# Shaping a minibinder against a beta-ketoacyl synthase III domain protein

The starting design is a 69-residue minibinder that sets a strand and a helix against a mostly helical patch of its target, the beta-ketoacyl-[acyl-carrier-protein] synthase III N-terminal domain-containing protein from Actinomycetes.

Target sequence: MLAESLYLCGIAYAVGDPVPLAQIEGGDPEQVQVFTKLGLHHYRKSPLSLPELCSRAAGETMRTSGVAPADVGAVLFAPTVNSIHALDLDYPEVAQILGDHGLADAKFYGVTFSKCANLSAALELGSSLLRGGACSNVLIIVGDKCARDRDRFMDSAESILSDGALSFVLSRTAGDYALKHLATSSDLSHLTRTFGVLQFVDNSVKNLGRLWRAIPPELPREKMEKVFCGNYNTLIQRGIMRELGVGKEAFYLDNLPRLGHVFSCDVLINLTDYAAANPVTSGAAFTCLMVGYFRWGCFVLQKC

Starting design: SDFLIVARATPGEDGRPRYSIGIYDAEDKERFAISFSNEEGQRAIFEDAREIFKDTSRVNRPRRALPED

Backbone model:
């Protein structure tokens, strides 16, 4: 990264209504019991379309970021699915979101291919736009929604998927959090293997550990106020904590029972909820870990 | 329900052991599994799984399974 800091402003999210996991339609009772033991008690289901969820998050971001809509040069849409058509987020819906929030003159881009790590890909591309001088502010919107409740069960029991969207402005000038570090990795060498929990955990251990240990020494890992990761089940979370040498006091787990897994939104929802419930002083540092099947990310935020 | 927690060591693609914990229901269906690169991680997560499922589980000892062929 360049020596100049970038900033996150106006982090905001919209999630679906809480539904007790025991009420999920079409759920296998044995699988529901395993998920419940592993800390998954609710999922989030929204009557809103994905564009409506994105618009709510973006509207709150623009209202609170301190950045005028006219000063946003680009908008990045970063869902976790590989096809934007699967999310009902086509040109009419994009036009409505941009128009409703004064962003009609902004360039717009889609970011895909990183699954639940797609927020970190959006941060990389947004950072490049800002440092390249294309604009001074980029709006980043992540959001995902399941079409059917049966789609909420992750194939390898990693978690229960929930509907939601999250947005913020990435800015060259000022914001609520400074982006102090951003690193990603990718590895497609496992494409010939069946996807599953074993592959997910093996790849996560290798890549998160490497990214964690590569955090520069001027950002001491032992001084992180919290470490955020996706809302995966308790055994996966404990496996990650053990690999990193991070205990429950530093690893944020509170949203697992309340939210399930809101795709790429989890880490910044978790930061936002932590900051709403706890005093956060200027200089406090946070690590955010992004986990996909073939892509991983690590970024460090410092409260301004 | 009644769940079985199993610790295994199996060959990985490179011939090195892969250590796993599996959770099986009363009909022996695998409901969740997690793997590790070393035995220390497996042992620690086995203890975590035992705690989490203590009221509903038949605990199985770790075993090494190296498939023939």
């Amino acid at each position: 990264m360049l020596a100049e800091s970038l900033y996150l402003c106006g982090i905001a999210y919209a999630v679906g209504d809480p539904v007790p996991l025991a009420q999920i339609e079409g759920g296998d009772p044995e699988q529901v019991q395993v998920f419940t033991k592993l800390g998954l008690h609710h999922y989030r289901k929204s009557p809103l379309s994905l564009p409506e969820l994105c618009s709510r998050a973006a509207g709150e971001t623009m209202r609170t970021s301190g950045v005028a809509p006219a000063d946003v040069g680009a908008v990045l849409f970063a869902p976790t699915v590989n096809s934007i058509h699967a999310l009902d987020l086509d040109y009419p819906e994009v036009a409505q979101i941009l128009g409703d929030h004064g962003l009609a003159d902004a360039k717009f881009y889609g970011v895909t291919f990183s699954k639940c790590a797609n927020l970190s890909a959006a941060l990389e591309l947004g950072s490049s736009l800002l440092r390249g001088g294309a604009c001074s502010n980029v709006l980043i919107i992540v959001g995902d929604k399941c079409a059917r409740d049966r789609d909420r069960f992750m194939d390898s029991a990693e978690s229960i998927l929930s509907d939601g969207a999250l947005s913020f402005v990435l800015s060259r000038t000022a914001g609520d959090y400074a982006l102090k570090h951003l690193a990603t990795s990718s590895d497609l060498s496992h494409l010939t293997r069946t996807f599953g929990v074993l592959q997910f955990v093996d790849n996560s251990v290798k890549n998160l550990g490497r990214l964690w240990r590569a955090i520069p020494p001027e950002l001491p890992r032992e001084k992180m106020e919290k470490v955020f990761c996706g809302n995966y089940n308790t055994l996966i979370q404990r496996g990650i904590m053990r690999e990193l040498g991070v205990g429950k006091e530093a690893f944020y787990l509170d949203n697992l029972p309340r939210l399930g897994h809101v795709f790429s939104c989890d880490v910044l929802i978790n930061l936002t909820d932590y900051a709403a419930a706890n005093p956060v002083t200027s200089g406090a540092a946070f690590t955010c870990l992004m986990v996909g099947y073939f892509r991983w990310g690590c970024f460090v935020l410092q409260k301004c | 329900s009644d769940f079985l927690i199993v610790a295994r060591a199996t060959p990985g693609e490179d011939g090195r052991p892969r250590y796993s914990i599996g959770i099986y229901d009363a009909e022996d269906k695998e409901r969740f599994a997690i793997s590790f690169s070393n035995e220390e991680g497996q042992r620690a997560i086995f203890e975590d799984a035992r705690e989490i499922f203590k009221d509903t589980s038949r605990v199985n000892r770790p075993r090494r399974a190296l498939p023939e062929d």

All structures and binding outcomes here are predicted by computation, and none is measured.

On the binder's third strand, Phe32 lies against target Leu38, Leu235 and Ile236, while Ala33, Ile34 and Ser35 run past target Leu198 and Val201. The binder's helix meets the target around Lys37 and Arg238. Each round makes one swap in the best design so far and is compared with it. Only improvements are carried forward.

## Round 1

Does swapping phenylalanine 53 to tryptophan make a stronger or weaker predicted binder?

Prediction: Weaker. Either ring on the binder's helix touches target Val34, Lys37 and Leu38, but with tryptophan, neighbouring binder Ile52 loses target Leu38. The larger ring may crowd this patch.

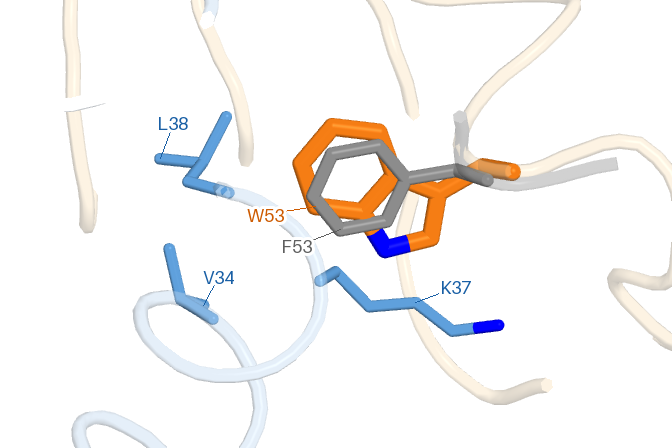
Phenylalanine 53 (gray) to tryptophan (orange), with target Val34, Lys37 and Leu38 (blue). Dashes in these pictures mark polar contacts in a single prediction; some don't hold up in repeat predictions, and the text doesn't count them.

## Round 2

What does isoleucine 45 to methionine do to modelled binding?

Prediction: Nothing notable. This helix position shifts from target Arg238 to Leu235, and binder Glu51 gains a salt bridge to that arginine. Binder Phe32 and Ile34 lose some packing, perhaps cancelling the gains.

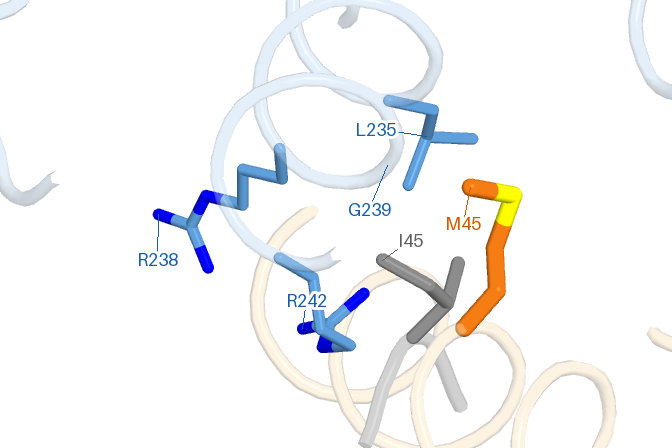
Isoleucine 45 to methionine, with target Leu235, Arg238 and Arg242.

## Round 3

Does the aspartate 48 to glutamine variant gain or lose predicted affinity?

Prediction: Neither. Aspartate on the binder's helix forms salt bridges with target Arg238 and Arg242. Neutral glutamine gives them up but still rests against Arg238 and hydrogen-bonds to it, which seems an adequate substitute.

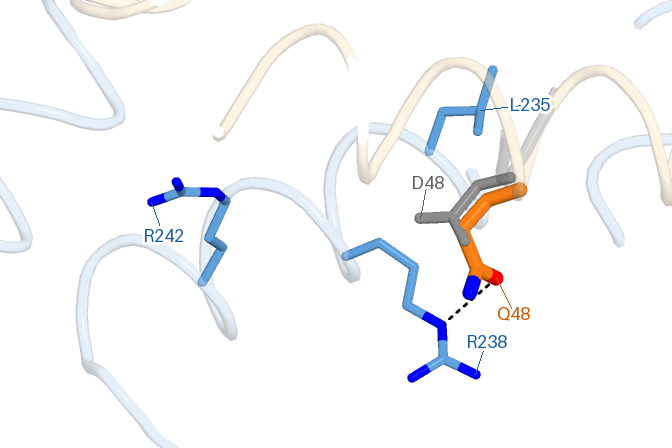
Aspartate 48 to glutamine, with target Leu235, Arg238 and Arg242.

## Round 4

Is the binder improved by aspartate 25 to asparagine?

Prediction: It appears not; computed binding worsens. The swap replaces a like-charge pairing between this binder loop and target Glu30 with a hydrogen bond. Binder Arg31 gains a salt bridge to that glutamate but loses a backbone hydrogen bond to target Gln31. These mostly favorable changes do not explain the decline.

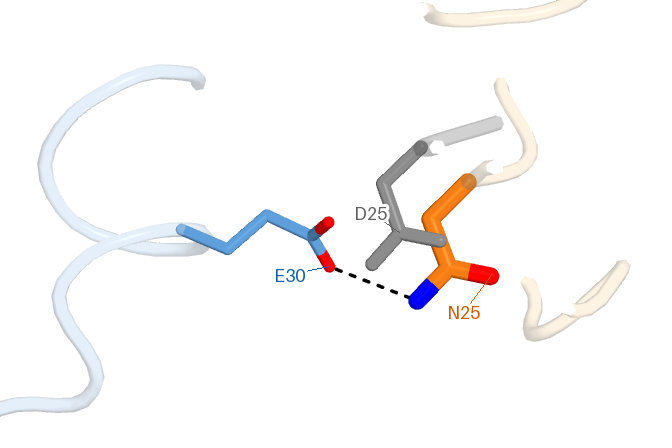
Aspartate 25 to asparagine, with target Glu30.

## Round 5

Is the serine 35 to alanine variant expected to bind more strongly or more weakly?

Prediction: Neither; it is about on par. Serine on the third strand hydrogen-bonds to the backbone of target Leu198. Alanine cannot, but touches target Leu198 and Asp202, so the hydroxyl looks dispensable.

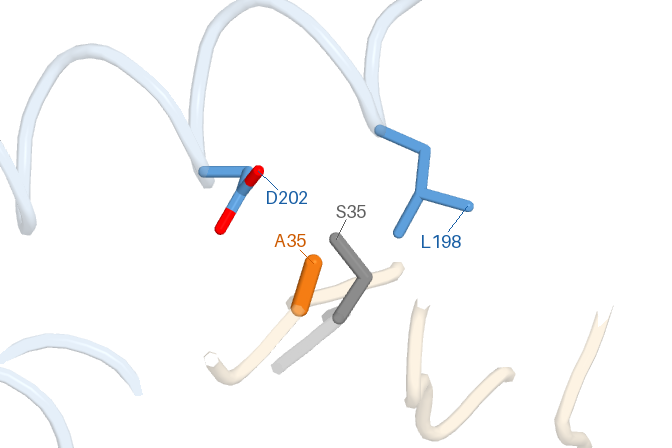
Serine 35 to alanine, with target Leu198 and Asp202.

## Round 6

What does isoleucine 34 to methionine do to predicted binding?

Prediction: It strengthens it, and the swap is kept. Isoleucine on the third strand touches target Val201 and Ile236. Methionine holds both and reaches target Leu235, which binder Ile45 now meets too. The longer, unbranched chain probably fits this hydrophobic patch better, outweighing contacts lost by binder Arg31 and Ile52.

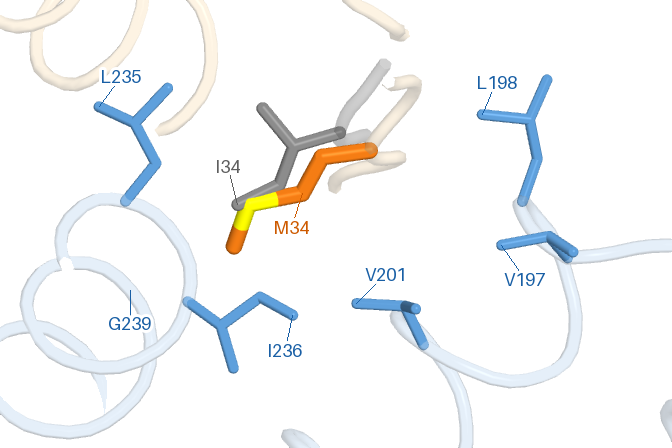
Isoleucine 34 to methionine, with target Val201, Leu235 and Ile236.

## Round 7

Does the serine 35 to tyrosine variant gain or lose computed affinity?

Prediction: Neither. Tyrosine touches target Leu198 and Asp202 as serine now does, without serine's hydrogen bond. Backbone hydrogen bonds form elsewhere, but binder Met34 loses target Val201 and Leu235, possibly an even trade.

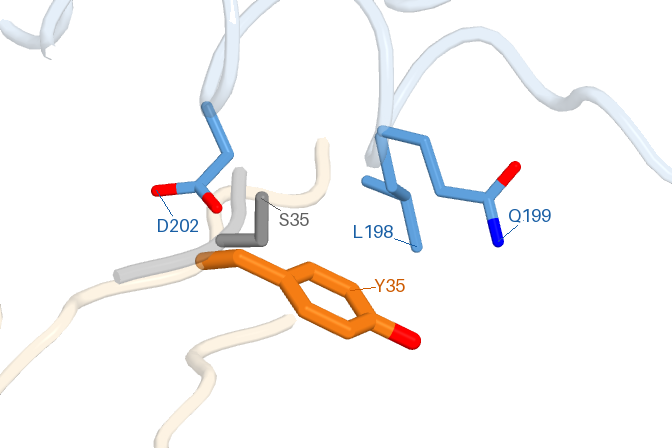
Serine 35 to tyrosine, with target Leu198, Gln199 and Asp202.

## Round 8

Is the binder improved by serine 20 to leucine?

Prediction: It appears not; little changes. Both residues reach target Leu198 from the binder's second strand. Leucine is the more hydrophobic, yet it finds no additional partner.

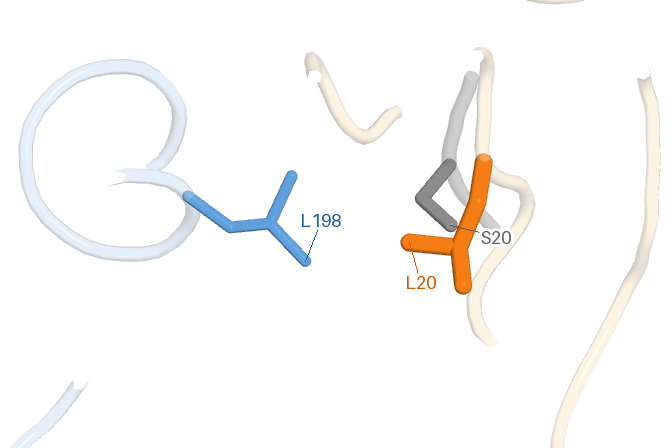
Serine 20 to leucine, with target Leu198.

## Round 9

Does alanine 33 to glycine make a stronger or weaker predicted binder?

Prediction: Neither. Removing the methyl group ends this strand position's contact with target Leu198, which suggests that the contact contributes little.

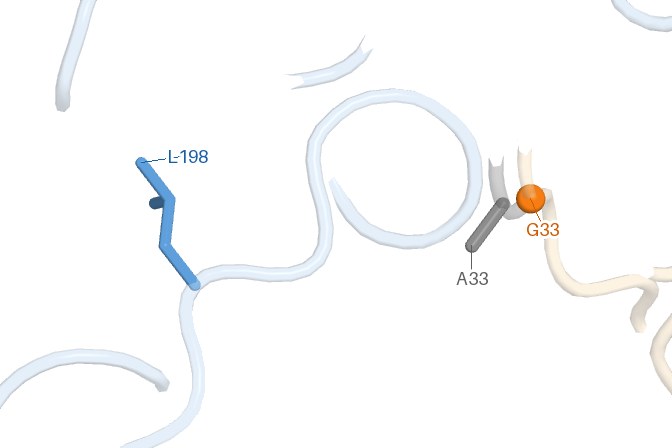
Alanine 33 to glycine, with target Leu198.

## Round 10

What does alanine 33 to valine do to modelled binding?

Prediction: It holds steady. Valine leans on target Leu198 just as alanine does. Taken with the glycine result, this implies that modest size changes matter little here.

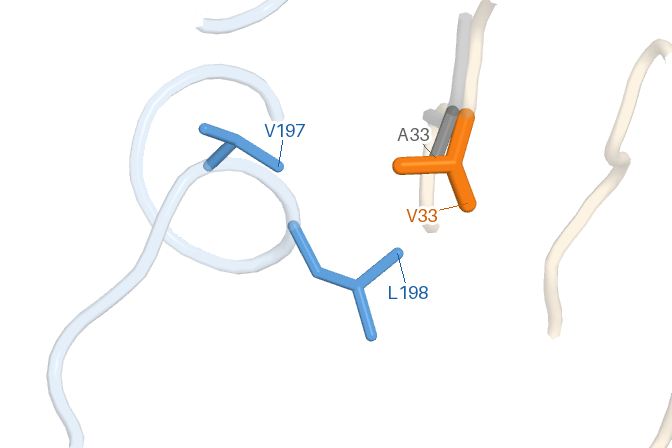
Alanine 33 to valine, with target Val197 and Leu198.

## Round 11

Does the glutamate 13 to methionine variant gain or lose predicted affinity?

Prediction: Neither. This binder loop exchanges a salt bridge with target Arg193 for packing against target Thr194 and Phe195. The two arrangements may be of similar, perhaps small, value.

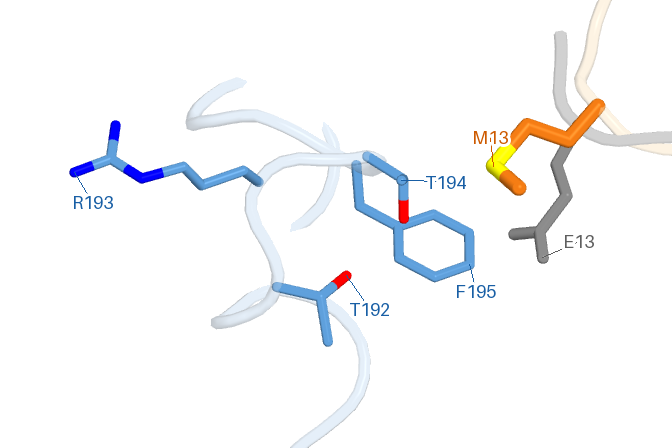
Glutamate 13 to methionine, with target Arg193, Thr194 and Phe195.

## Round 12

Is the binder improved by glutamate 13 to lysine?

Prediction: It appears not; computed binding stays level. Reversing the charge removes the bridge to target Arg193, and lysine only grazes target Thr194. With so little replacing it, that bridge seems unimportant.

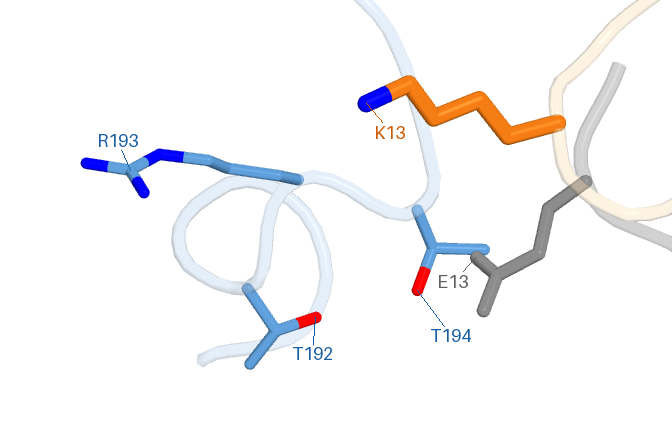
Glutamate 13 to lysine, with target Thr192, Arg193 and Thr194.

## Round 13

Is the arginine 31 to leucine variant expected to be a stronger or weaker binder?

Prediction: Neither; it roughly matches the best design so far. This third-strand position loses its salt bridge to target Asp28, keeps target Val34 and adds target Glu30 and Gln31. Binder Lys29 takes over the bridge, which may cushion the loss.

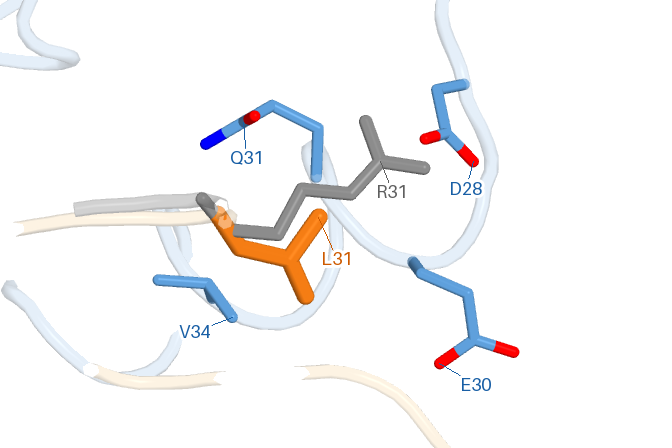
Arginine 31 to leucine, with target Asp28, Glu30, Gln31 and Val34.

## Round 14

What does serine 20 to asparagine do to predicted binding?

Prediction: Nothing notable. Asparagine sits against target Leu198, as serine and leucine do. This position appears to accept polar and nonpolar side chains alike.

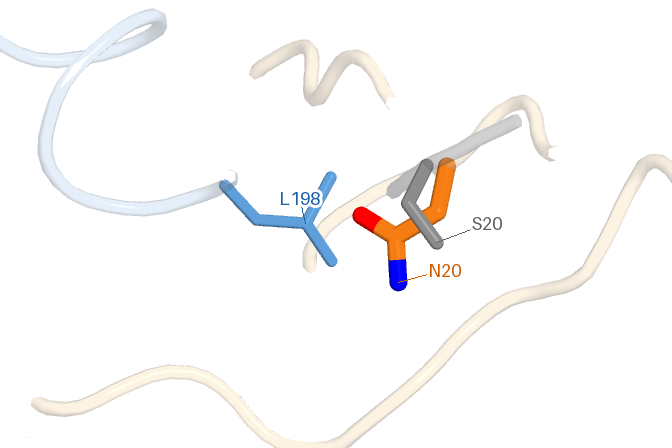
Serine 20 to asparagine, with target Leu198.

## Round 15

Does the serine 35 to glycine variant gain or lose modelled affinity?

Prediction: It gains, and the swap is kept alongside Met34. Glycine gives up serine's hydrogen bond and only brushes target Leu198 and Asp202. Elsewhere, binder Ala33 gains a backbone hydrogen bond to target Ser156, binder Glu40 a salt bridge to target Arg242, and binder Arg31 a contact with target Gln31.

Alanine and tyrosine also drop serine's bond, without benefit. Glycine's flexibility or lack of a side chain may therefore be what lets the strand settle better.

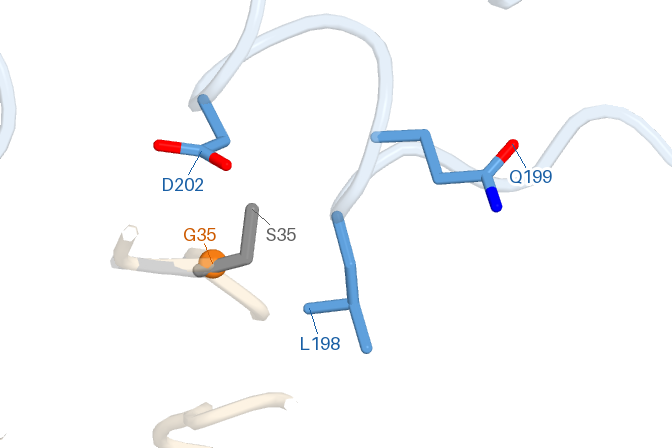
Serine 35 to glycine, with target Leu198, Gln199 and Asp202.

## Round 16

Is the binder improved by arginine 18 to leucine?

Prediction: It appears not; expected binding is about the same. Arginine on the second strand has no lasting hold on the target. Leucine reaches target Gln199, but a nonpolar touch on this polar residue seems to add little.

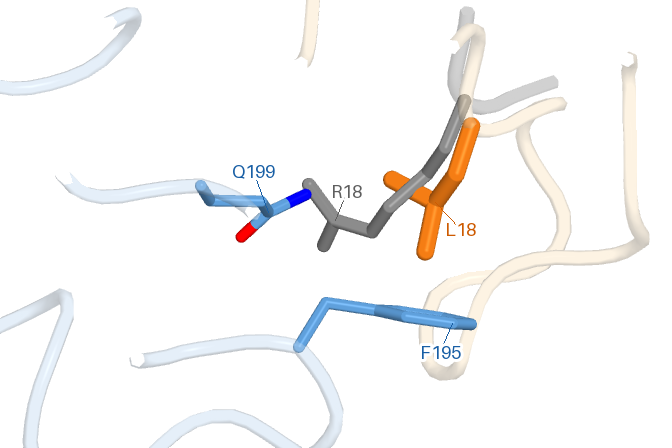
Arginine 18 to leucine, with target Phe195 and Gln199.

## Round 17

Does phenylalanine 53 to alanine make a stronger or weaker predicted binder?

Prediction: Far weaker. The ring covers target Lys37 and Leu38, whereas alanine holds neither. The links from binder Ala33 to target Ser156 and binder Glu40 to target Arg242 also vanish, suggesting that the ring steadies the wider interface. Since tryptophan also fares worse, fit seems to matter more than bulk.

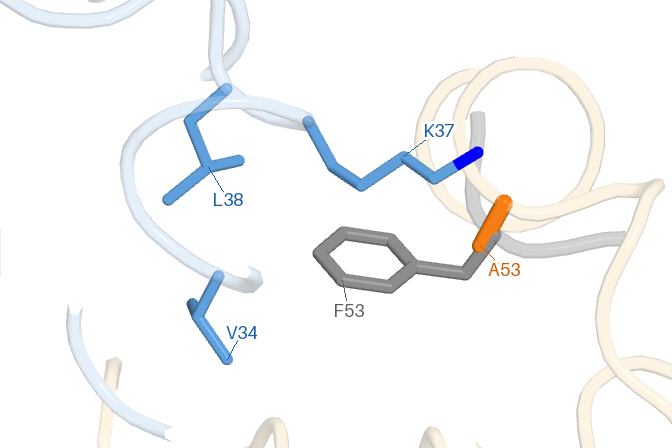
Phenylalanine 53 to alanine, with target Val34, Lys37 and Leu38.

## The final design

The best design overall carries isoleucine 34 to methionine and serine 35 to glycine. It is predicted to be far better than the start, with a confidently modelled interface.

Final sequence: SDFLIVARATPGEDGRPRYSIGIYDAEDKERFAMGFSNEEGQRAIFEDAREIFKDTSRVNRPRRALPED

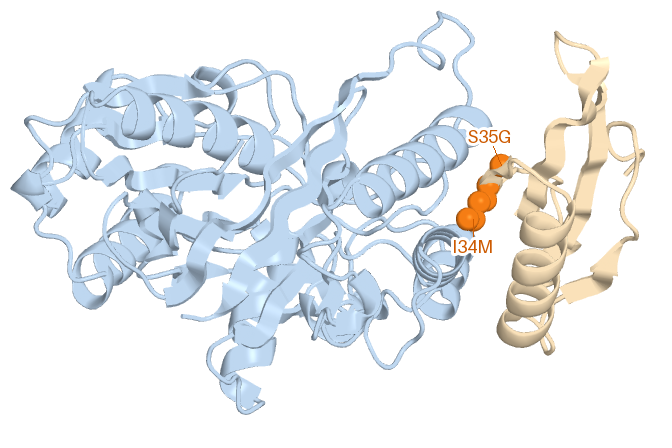
The final complex, with the target pale blue, the binder pale orange and the side chains that differ from the start as orange spheres.

## What this target wants

The predictions favor a hydrophobic centre. Binder Phe32, Met34, Ile45, Ala49 and Ile52 gather around target Leu235, while binder Phe53 covers target Lys37 and Leu38. Of the positions tested, 53 does best with phenylalanine, 34 with long, flexible methionine, and 35 with glycine. Binder Phe32, Ala49 and Ile52 are never swapped, so their importance is inferred from contacts alone.

Binder positions 13, 18, 20, 31, 33, 45 and 48 tolerate the swaps tried, even those that remove salt bridges. The predictions argue against tryptophan and especially alanine at binder position 53, and against asparagine at 25, however attractive its local chemistry looks.